The starting design is an antibody Fv set against helices of the exodeoxyribonuclease VII small subunit, from a bacterium of the candidate phyla.

Target sequence: MSVKNKQTIAEKTAKLDELVAWFDSGDFELEKALDKYTEAEKLAQEIEKDLLALKNNIEIVKAKFTESE

Starting design: VH: QVQLVQSGAEVKKPGSSVKVSCKASGGDFDMYYYSWVRQAPGQGLEWMGGIIAILGRANYAQKFQGRVTITADESTSTAYMELSSLRSEDTAVYYCARRPIPSILRAFLNPGGFGIWGQGTTVTVSS VL: QSALTQPASVSASPGQSITISCTGTSSDVRFGLFVSWYQQHPGKAPKLLIFDVSKRPSGVSHRFSGSKSGNTASLTISGLQAEDEADYYCSSRARGQQVVFGTGTKVTVL

Co-folded model of the target and the binder:
């Protein structure tokens, strides 16, 4: 029973909240911003993938294409 | 065309709670951020908080933290705002509004720009 | 952070242009690129005019334009019409994933 290597959507959401809080904080440093942004974007993409798998979610994909255009 | 239809006017006593509903009709529900904004008589707009509907993730204005709860029910396409410990200064029109979620990262930024608004719900708090 | 500062009122004649200032927006790109403007007629819900400083939603007249310089965002209404008489609010993203509104500006068409 290894739960250690699989994060729930709730756990990933909490981690993304922490990264966004860092970007908003007085601790923000430009030298670290690229690594933190890359981490946040990867985590956000994992959440998007998990939502798609869970919901079979055409609406999520449609919303992304609407803004990207 | 999507419409946000809010529940009707309420008259409440101080110390009680109010729960306002906001139903999204004619469109998607869960790919949006739903925001609550109030306006006291003769006053400006005040942001209270909102929710990323697909995640059930709410965030709140600091002023209302601890008194406001925002939820979303995908099965009924309805967002809710509950304000507790009501005072006379909570007398206001309460609006729901929404914006699309273009990506999860962008949704967490909370950029504003609410394009669709409900008709408003008048809440009157009096003895 | 408290409300953004707007002039309480602005007046002009039909056909003129007016500019409404919104002061207290951040020069930091993390926050200051997320400025919106709303129009509100009496008894009605606000209507989005401008988002992301200068972008206009579909269906909003090109007479409305937005800009920002330093800590001040501006809404310009060109070719002022009687129907533009309303209250106008700016809003901005603020630290801690907050949204703050401006104090509001009443526009009177003379």
């Amino acid at each position: 029973m290894s739960v250690k290597n699989k994060q729930t959507i709730a756990e990933k959401t909490a981690k993304l909240d922490e990264l966004v809080a860092w970007f908003d904080s007085g601790d923000f440093e430009l030298e670290k911003a690229l690594d933190k942004y890359t981490e946040a974007e990867k985590l956000a993409q994992e959440i998007e993938k998990d939502l798609l798998a869970l919901k079979n979610n055409i609406e999520i994909v449609k919303a992304k294409f609407t803004e990207s255009e | 065309q999507v419409q946000l239809v809010q529940s009707g006017a309420e008259v409440k006593k101080p110390g009680s709670s109010v729960k306002v509903s906001c139903k999204a009709s004619g469109g998607d529900f869960d790919m949006y951020y739903y925001s609550w904004v109030r306006q006291a008589p003769g006053q400006g707009l005040e942001w209270m908080g909102g929710i990323i509907a697909i995640l059930g993730r709410a965030n709140y204005a600091q002023k209302f933290q601890g008194r406001v709860t925002i939820t979303a029910d995908e099965s009924t396409s309805t967002a809710y705002m509950e304000l507790s410990s009501l005072r006379s200064e909570d007398t206001a029109v309460y609006y729901c509004a929404r914006r699309p979620i273009p990506s999860i990262l962008r949704a967490f930024l909370n950029p504003g720009g609410f394009g669709i608004w409900g008709q408003g719900t008048t809440v009157t708090v009096s003895s | 952070q408290s409300a953004l500062t707007q002039p309480a009122s602005v007046s002009a004649s039909p056909g003129q242009s007016i500019t409404i200032s919104c002061t207290g927006t951040s020069s930091d790109v993390r926050f200051g690129l997320f400025v919106s403007w709303y129009q509100q007629h009496p008894g009605k819900a606000p209507k989005l005019l401008i988002f992301d400083v200068s972008k206009r939603p579909s269906g909003v007249s090109h007479r409305f334009s937005g800009s920002k310089s330093g800590n001040t965002a501006s809404l310009t209404i060109s070719g002022l019409q009687a129907e533009d008489e309303a209250d106008y609010y700016c809003s901005s993203r603020a630290r801690g994933q907050q949204v703050v509104f401006g104090t509001g500006t009443k526009v009177t068409v003379l």

Binder residues are marked HC (heavy chain) or LC (light chain), and unmarked residues are the target's. Numbering is sequential along each chain. All structures and binding changes here are computed, not measured.

CDR-H3 lies across the helices, with HC F108 on T13, L16 and D17, HC L105 on Y37 and E41, and HC I104 on A44, I47, E48 and L51. HC I54 and HC L55 also meet L51, and HC R57 forms a salt bridge with D17. The light chain gathers around F23, D24 and S25. Each trial is compared with the parent sequence, the best design up to that point.

Q: HC F108 rests on T13, L16 and D17. How would you characterise the binding outcome of HC F108Y?

A: Predicted binding is essentially unchanged, and the parent sequence stays. Tyrosine hydrogen bonds to D17 and trades T13 for V20, while HC L55 loses L51. The site appears to accept either aromatic ring.

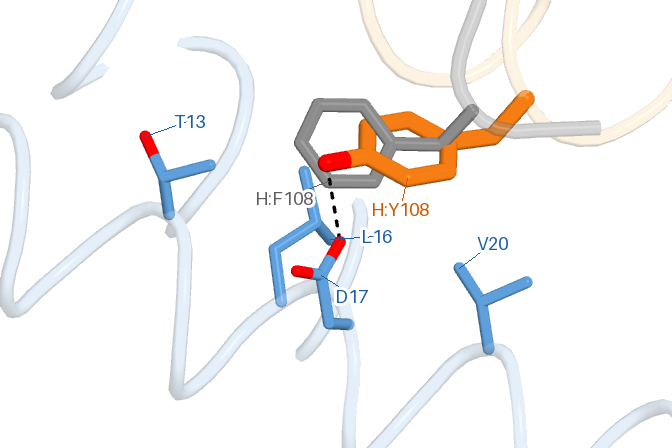
HC F108Y beside T13, L16, D17 and V20, with the old side chain gray, the new one orange and target residues blue. In every panel, a dashed line is a polar contact in that particular model; the text follows the consensus of the predictions, so the two can differ.

Q: HC L105 lies against Y37 and E41, and LC F31 grazes D24. Is the HC L105I/LC F31V variant a stronger binder?

A: No, it is predicted to be weaker and is dropped. The model finds no reliable placement for it. Branching near the backbone may fit poorly at either position, but the two effects cannot be separated.

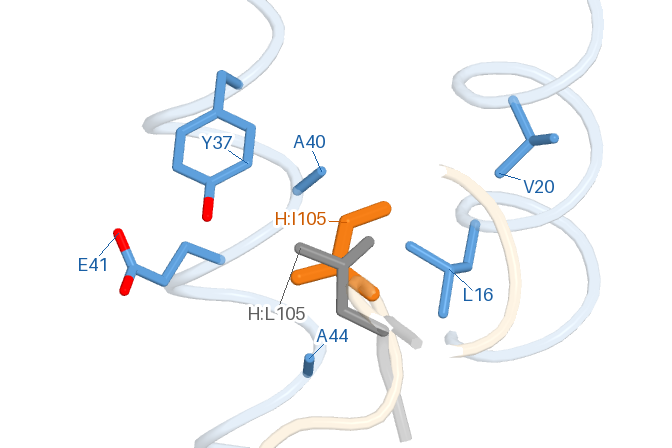
HC L105I with Y37, A40, E41 and A44.

Q: HC G113, in CDR-H3, has no stable contact with the target. What impact does HC G113N have on binding strength?

A: Predicted strength increases, and this becomes the parent sequence. Asparagine also stays off the target, but HC L109 gains F23 and Y37, and HC M31 gains L52. Replacing a flexible glycine may steady the loop.

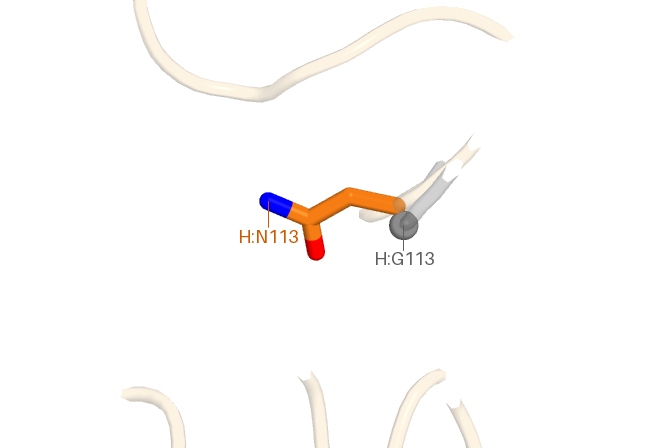
HC G113N, with the old binder laid onto the new pose and no target residue close enough to draw.

Q: HC R99, at the base of CDR-H3, makes no lasting target contact. After HC R99D, does the binder bind more or less avidly?

A: More avidly, the prediction suggests, so the mutation joins HC G113N in the parent sequence. No contact is gained to explain it. The charge reversal might act on the loop's shape.

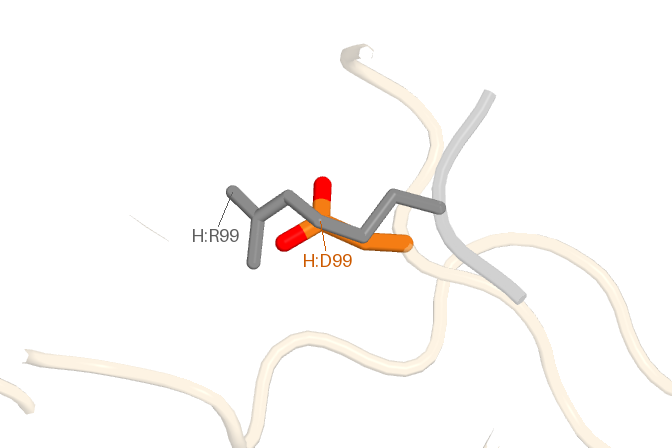
HC R99D, with no target residue close enough to draw.

Q: LC A94 brushes D24, and the backbone of LC G96 hydrogen bonds to it. What is the binding outcome of LC A94S/G96K?

A: Computed binding is about the same, and neither mutation is kept. Serine makes no stable contact, while lysine preserves the backbone bond, which plausibly depends little on the side chain.

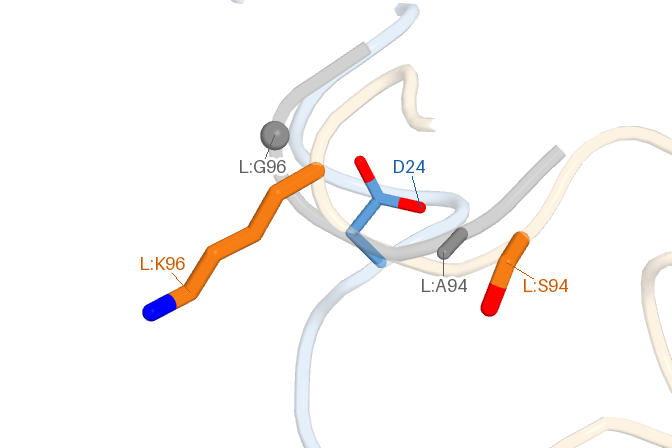
LC G96K and LC A94S near D24.

Q: HC P111 has no regular target contact, while LC R30 now hydrogen bonds to the backbone of F23, D24 and S25 and leans on F28. Does HC P111I/LC R30S give a stronger binder?

A: No, it is predicted to bind about as well, and the parent sequence stands. Isoleucine makes no steady contact, serine only skims F23, D24 and F28, and HC I104 loses A44, I47 and L51. The contacts do not explain why so much loss is tolerated.

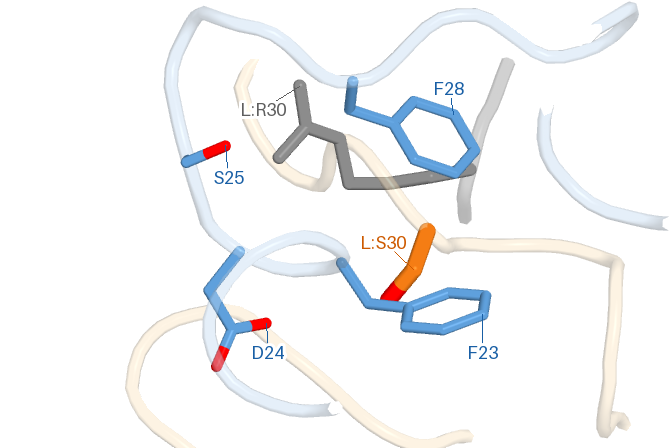
LC R30S with F23, D24, S25 and F28.

Q: HC M31 now sits against E48. How does HC M31F affect binding strength?

A: Predicted strength is about level, so the parent sequence is retained. The ring keeps E48 and reaches L51, but HC I104 loses L51. One hydrophobic contact may simply replace another.

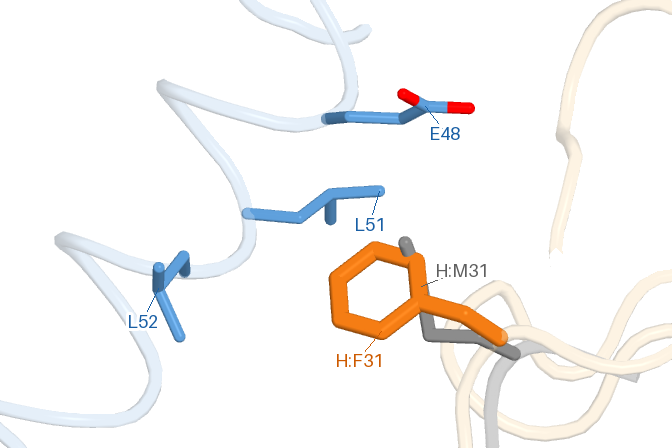
HC M31F with E48, L51 and L52.

Q: LC V29 touches the target's L30. With LC V29F, is binding more or less avid?

A: Less avid in the model, and the mutation is discarded. Phenylalanine holds no stable contact, and CDR-H3 loses I47, D17 and F23 contacts while gaining A44 and V20. The ring may be too bulky for the valine's place.

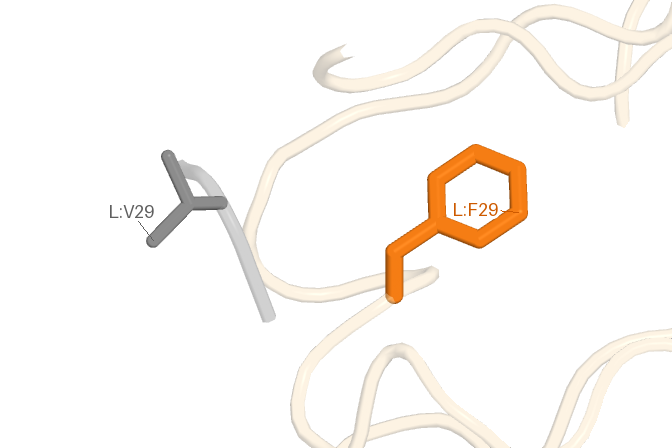
LC V29F, with the old binder laid onto the new pose and no target residue close enough to draw.

Q: LC R30 bonds to the backbone from F23 to S25 and rests on F28. How would you describe binding after LC R30K?

A: Predicted binding is impaired, so arginine stays. Lysine lies against D24 and keeps only the S25 bond. Positive charge alone seems insufficient, yet lost bonds cannot be the whole reason, since the serine variant gives them up too.

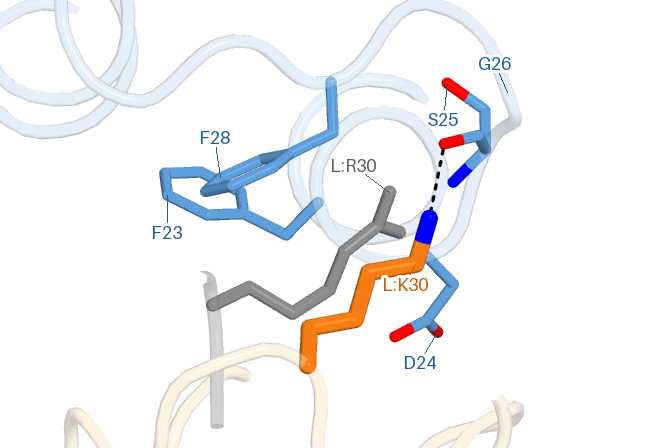
LC R30K with F23, D24, S25, G26 and F28.

Q: Starting again from that arginine and its backbone bonds, is the LC R30L variant a stronger binder?

A: No, it is modelled as weaker and set aside. Leucine meets F23, but its side chain cannot hydrogen bond. A sizeable substitute that fits this polar spot poorly may cost more than a small serine.

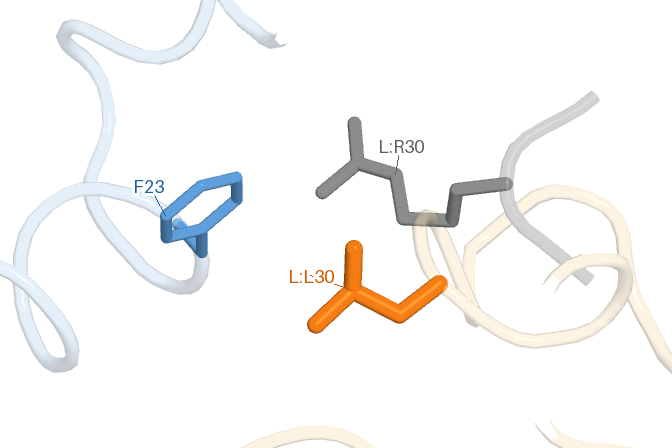
LC R30L near F23, with the old binder laid onto the new pose.

Q: HC R57 forms a salt bridge with D17, and LC R30 holds the backbone from F23 to S25. What does HC R57Y/LC R30N do to binding strength?

A: Predicted strength falls sharply, and the pair is rejected. Tyrosine touches T13 and hydrogen bonds to D17, while asparagine keeps only the F23 backbone bond. HC I104 also loses A44 and L51. The missing salt bridge is a plausible cause, but neither mutation is tested alone.

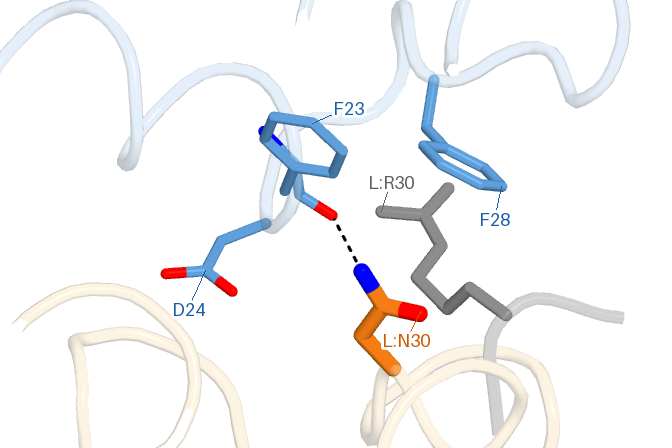
LC R30N with F23, D24 and F28, the old binder laid onto the new pose.

Q: HC L109 nestles against V20, F23 and Y37. After HC L109M, does the binder hold on more or less avidly?

A: Apparently neither, as computed binding barely moves, and leucine stays. Methionine covers the same residues, suggesting that this patch accepts either nonpolar chain.

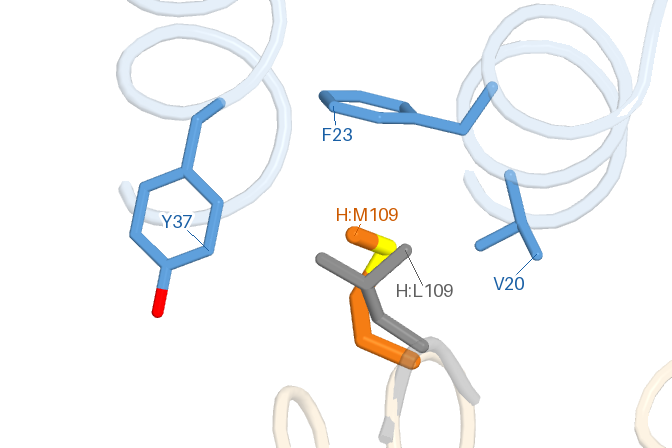
HC L109M with V20, F23 and Y37.

Q: LC F34 lightly touches Y37. What is the outcome for binding of LC F34L?

A: Binding is predicted to weaken, and the parent sequence is unchanged. Leucine has no steady contact, and LC R30 loses its bond to D24. The ring may help support the neighbouring loops as well as meeting Y37.

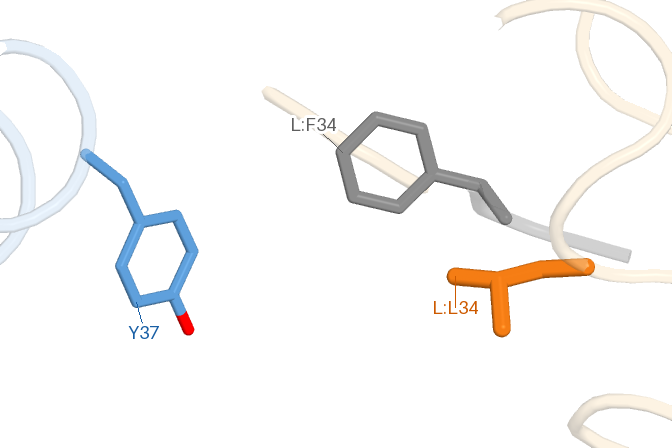
LC F34L near Y37.

Q: HC I104 lies on A44, I47, E48 and L51, and its backbone hydrogen bonds to E48. Does HC I104F bind more strongly?

A: No, the prediction is for weaker binding, so isoleucine remains. Phenylalanine keeps all these contacts, which leaves the decline unexplained. A flat ring may fit this surface less snugly.

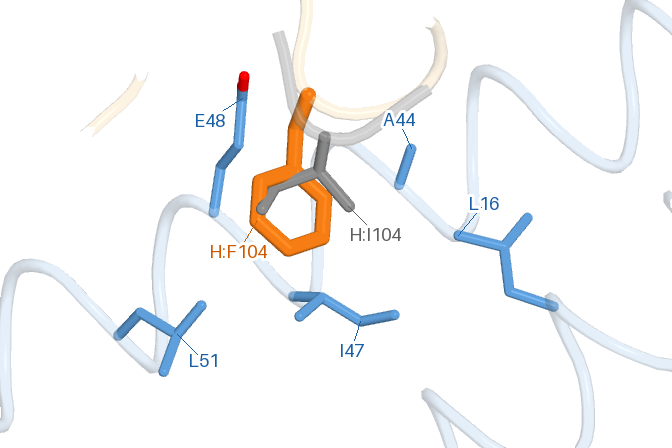
HC I104F with L16, A44, I47, E48 and L51.

Q: HC S103 grazes E48, and HC F108 covers T13, L16 and D17. What is the impact of HC S103E/F108G on binding strength?

A: Predicted strength drops steeply, and the variant is abandoned. No dependable bound arrangement emerges. Glycine removes the ring and glutamate may be repelled by E48, so either or both could be responsible.

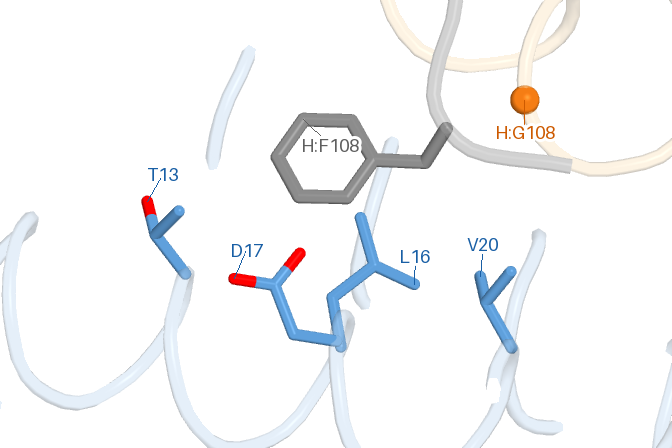
HC F108G with T13, L16, D17 and V20.

Q: HC M31 contacts E48, while HC N110 has no stable target contact. After HC M31F/N110P, is binding more or less avid?

A: More avid, by prediction, and both mutations enter the parent sequence. Phenylalanine again takes over L51 from HC I104, and proline stays off the target. HC R106 gains a hydrogen bond to Y37, HC F108 gains V20 and LC L33 gains A33, while LC R30 loses S25.

Because HC M31F alone makes little difference, the gain points to proline or to the combination. Proline may stiffen CDR-H3 in a suitable shape.

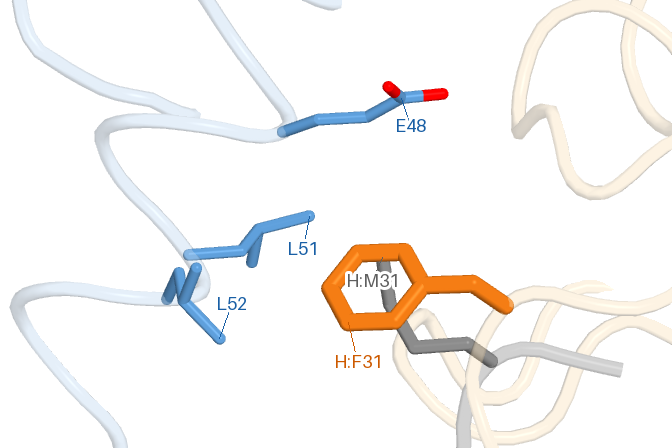
HC M31F with E48, L51 and L52.

Q: In this parent sequence, LC R30 hydrogen bonds to the D24 backbone. How would you characterise the outcome of LC R30S alone?

A: Predicted binding is much the same, and arginine is retained. Serine merely brushes F28. The arginine's bond appears dispensable here, although the earlier trials show that the choice of replacement matters.

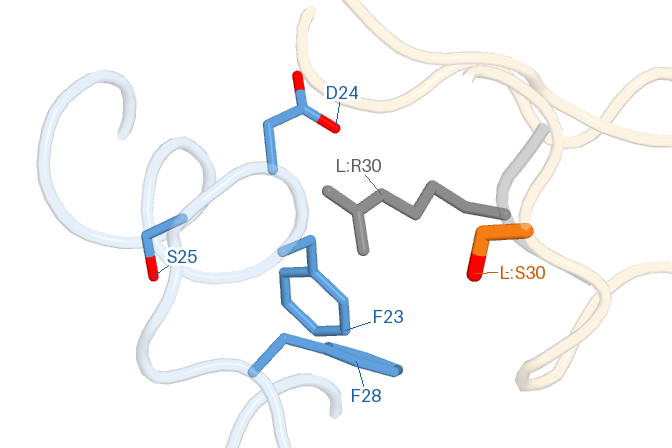
LC R30S with F23, D24, S25 and F28.

Q: HC L55 rests against L51. Is the HC L55R variant a stronger binder?

A: No, it is predicted to be much weaker and is not adopted. Arginine makes no lasting contact, and LC L33 loses A33. A charged side chain probably suits the hydrophobic L51 surface poorly.

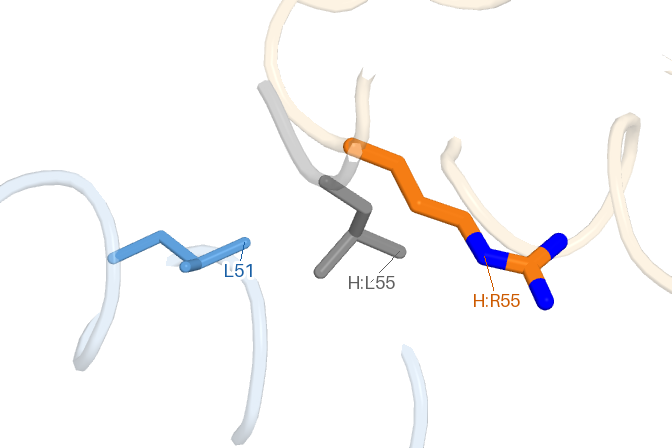
HC L55R near L51.

The best design overall carries HC M31F/R99D/N110P/G113N. Its predicted binding is far better than that of the starting design, and its interface is modelled with confidence.

Final design: VH: QVQLVQSGAEVKKPGSSVKVSCKASGGDFDFYYYSWVRQAPGQGLEWMGGIIAILGRANYAQKFQGRVTITADESTSTAYMELSSLRSEDTAVYYCARDPIPSILRAFLPPGNFGIWGQGTTVTVSS VL: QSALTQPASVSASPGQSITISCTGTSSDVRFGLFVSWYQQHPGKAPKLLIFDVSKRPSGVSHRFSGSKSGNTASLTISGLQAEDEADYYCSSRARGQQVVFGTGTKVTVL

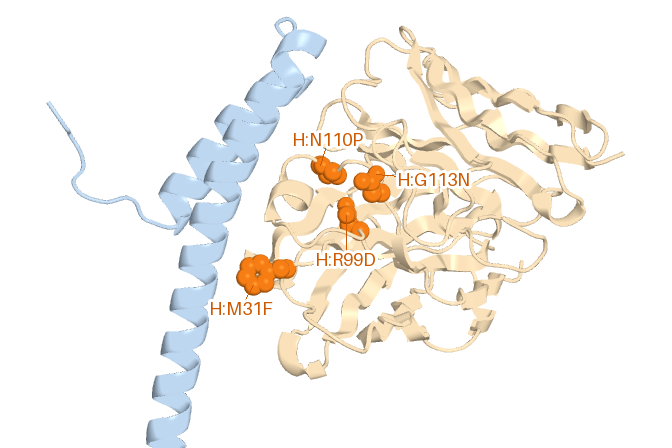
The final complex, with the target pale blue, the binder pale orange and side chains that differ from the start as orange spheres.

For this target, the predictions favor nonpolar side chains across the helices. These include isoleucine at HC 104 for A44, I47 and E48, leucine at HC 105 for Y37, A40 and E41, an aromatic ring at HC 108 for L16 and V20, and leucine or methionine at HC 109 for F23 and Y37. HC F31, HC I54 and HC L55 surround L51, while LC L33 and LC F34 meet Y37.

Complementary charges border this core in the model: HC R57 pairs with D17, LC R93 with D24 and HC D30 with K55, though none is tested in isolation. LC R95 and LC G96 add hydrogen bonds at D24, and LC 30 does best with arginine or serine.

The predictions argue against arginine at HC 55, phenylalanine at HC 104 or LC 29, leucine at LC 34, and lysine or leucine at LC 30. They also disfavor the tested pairs that remove HC L105, HC R57 or HC F108. Every predicted gain involves a CDR-H3 position without steady target contact (HC D99, HC P110 with HC F31, and HC N113), which suggests keeping the contact side chains and refining the loop that presents them.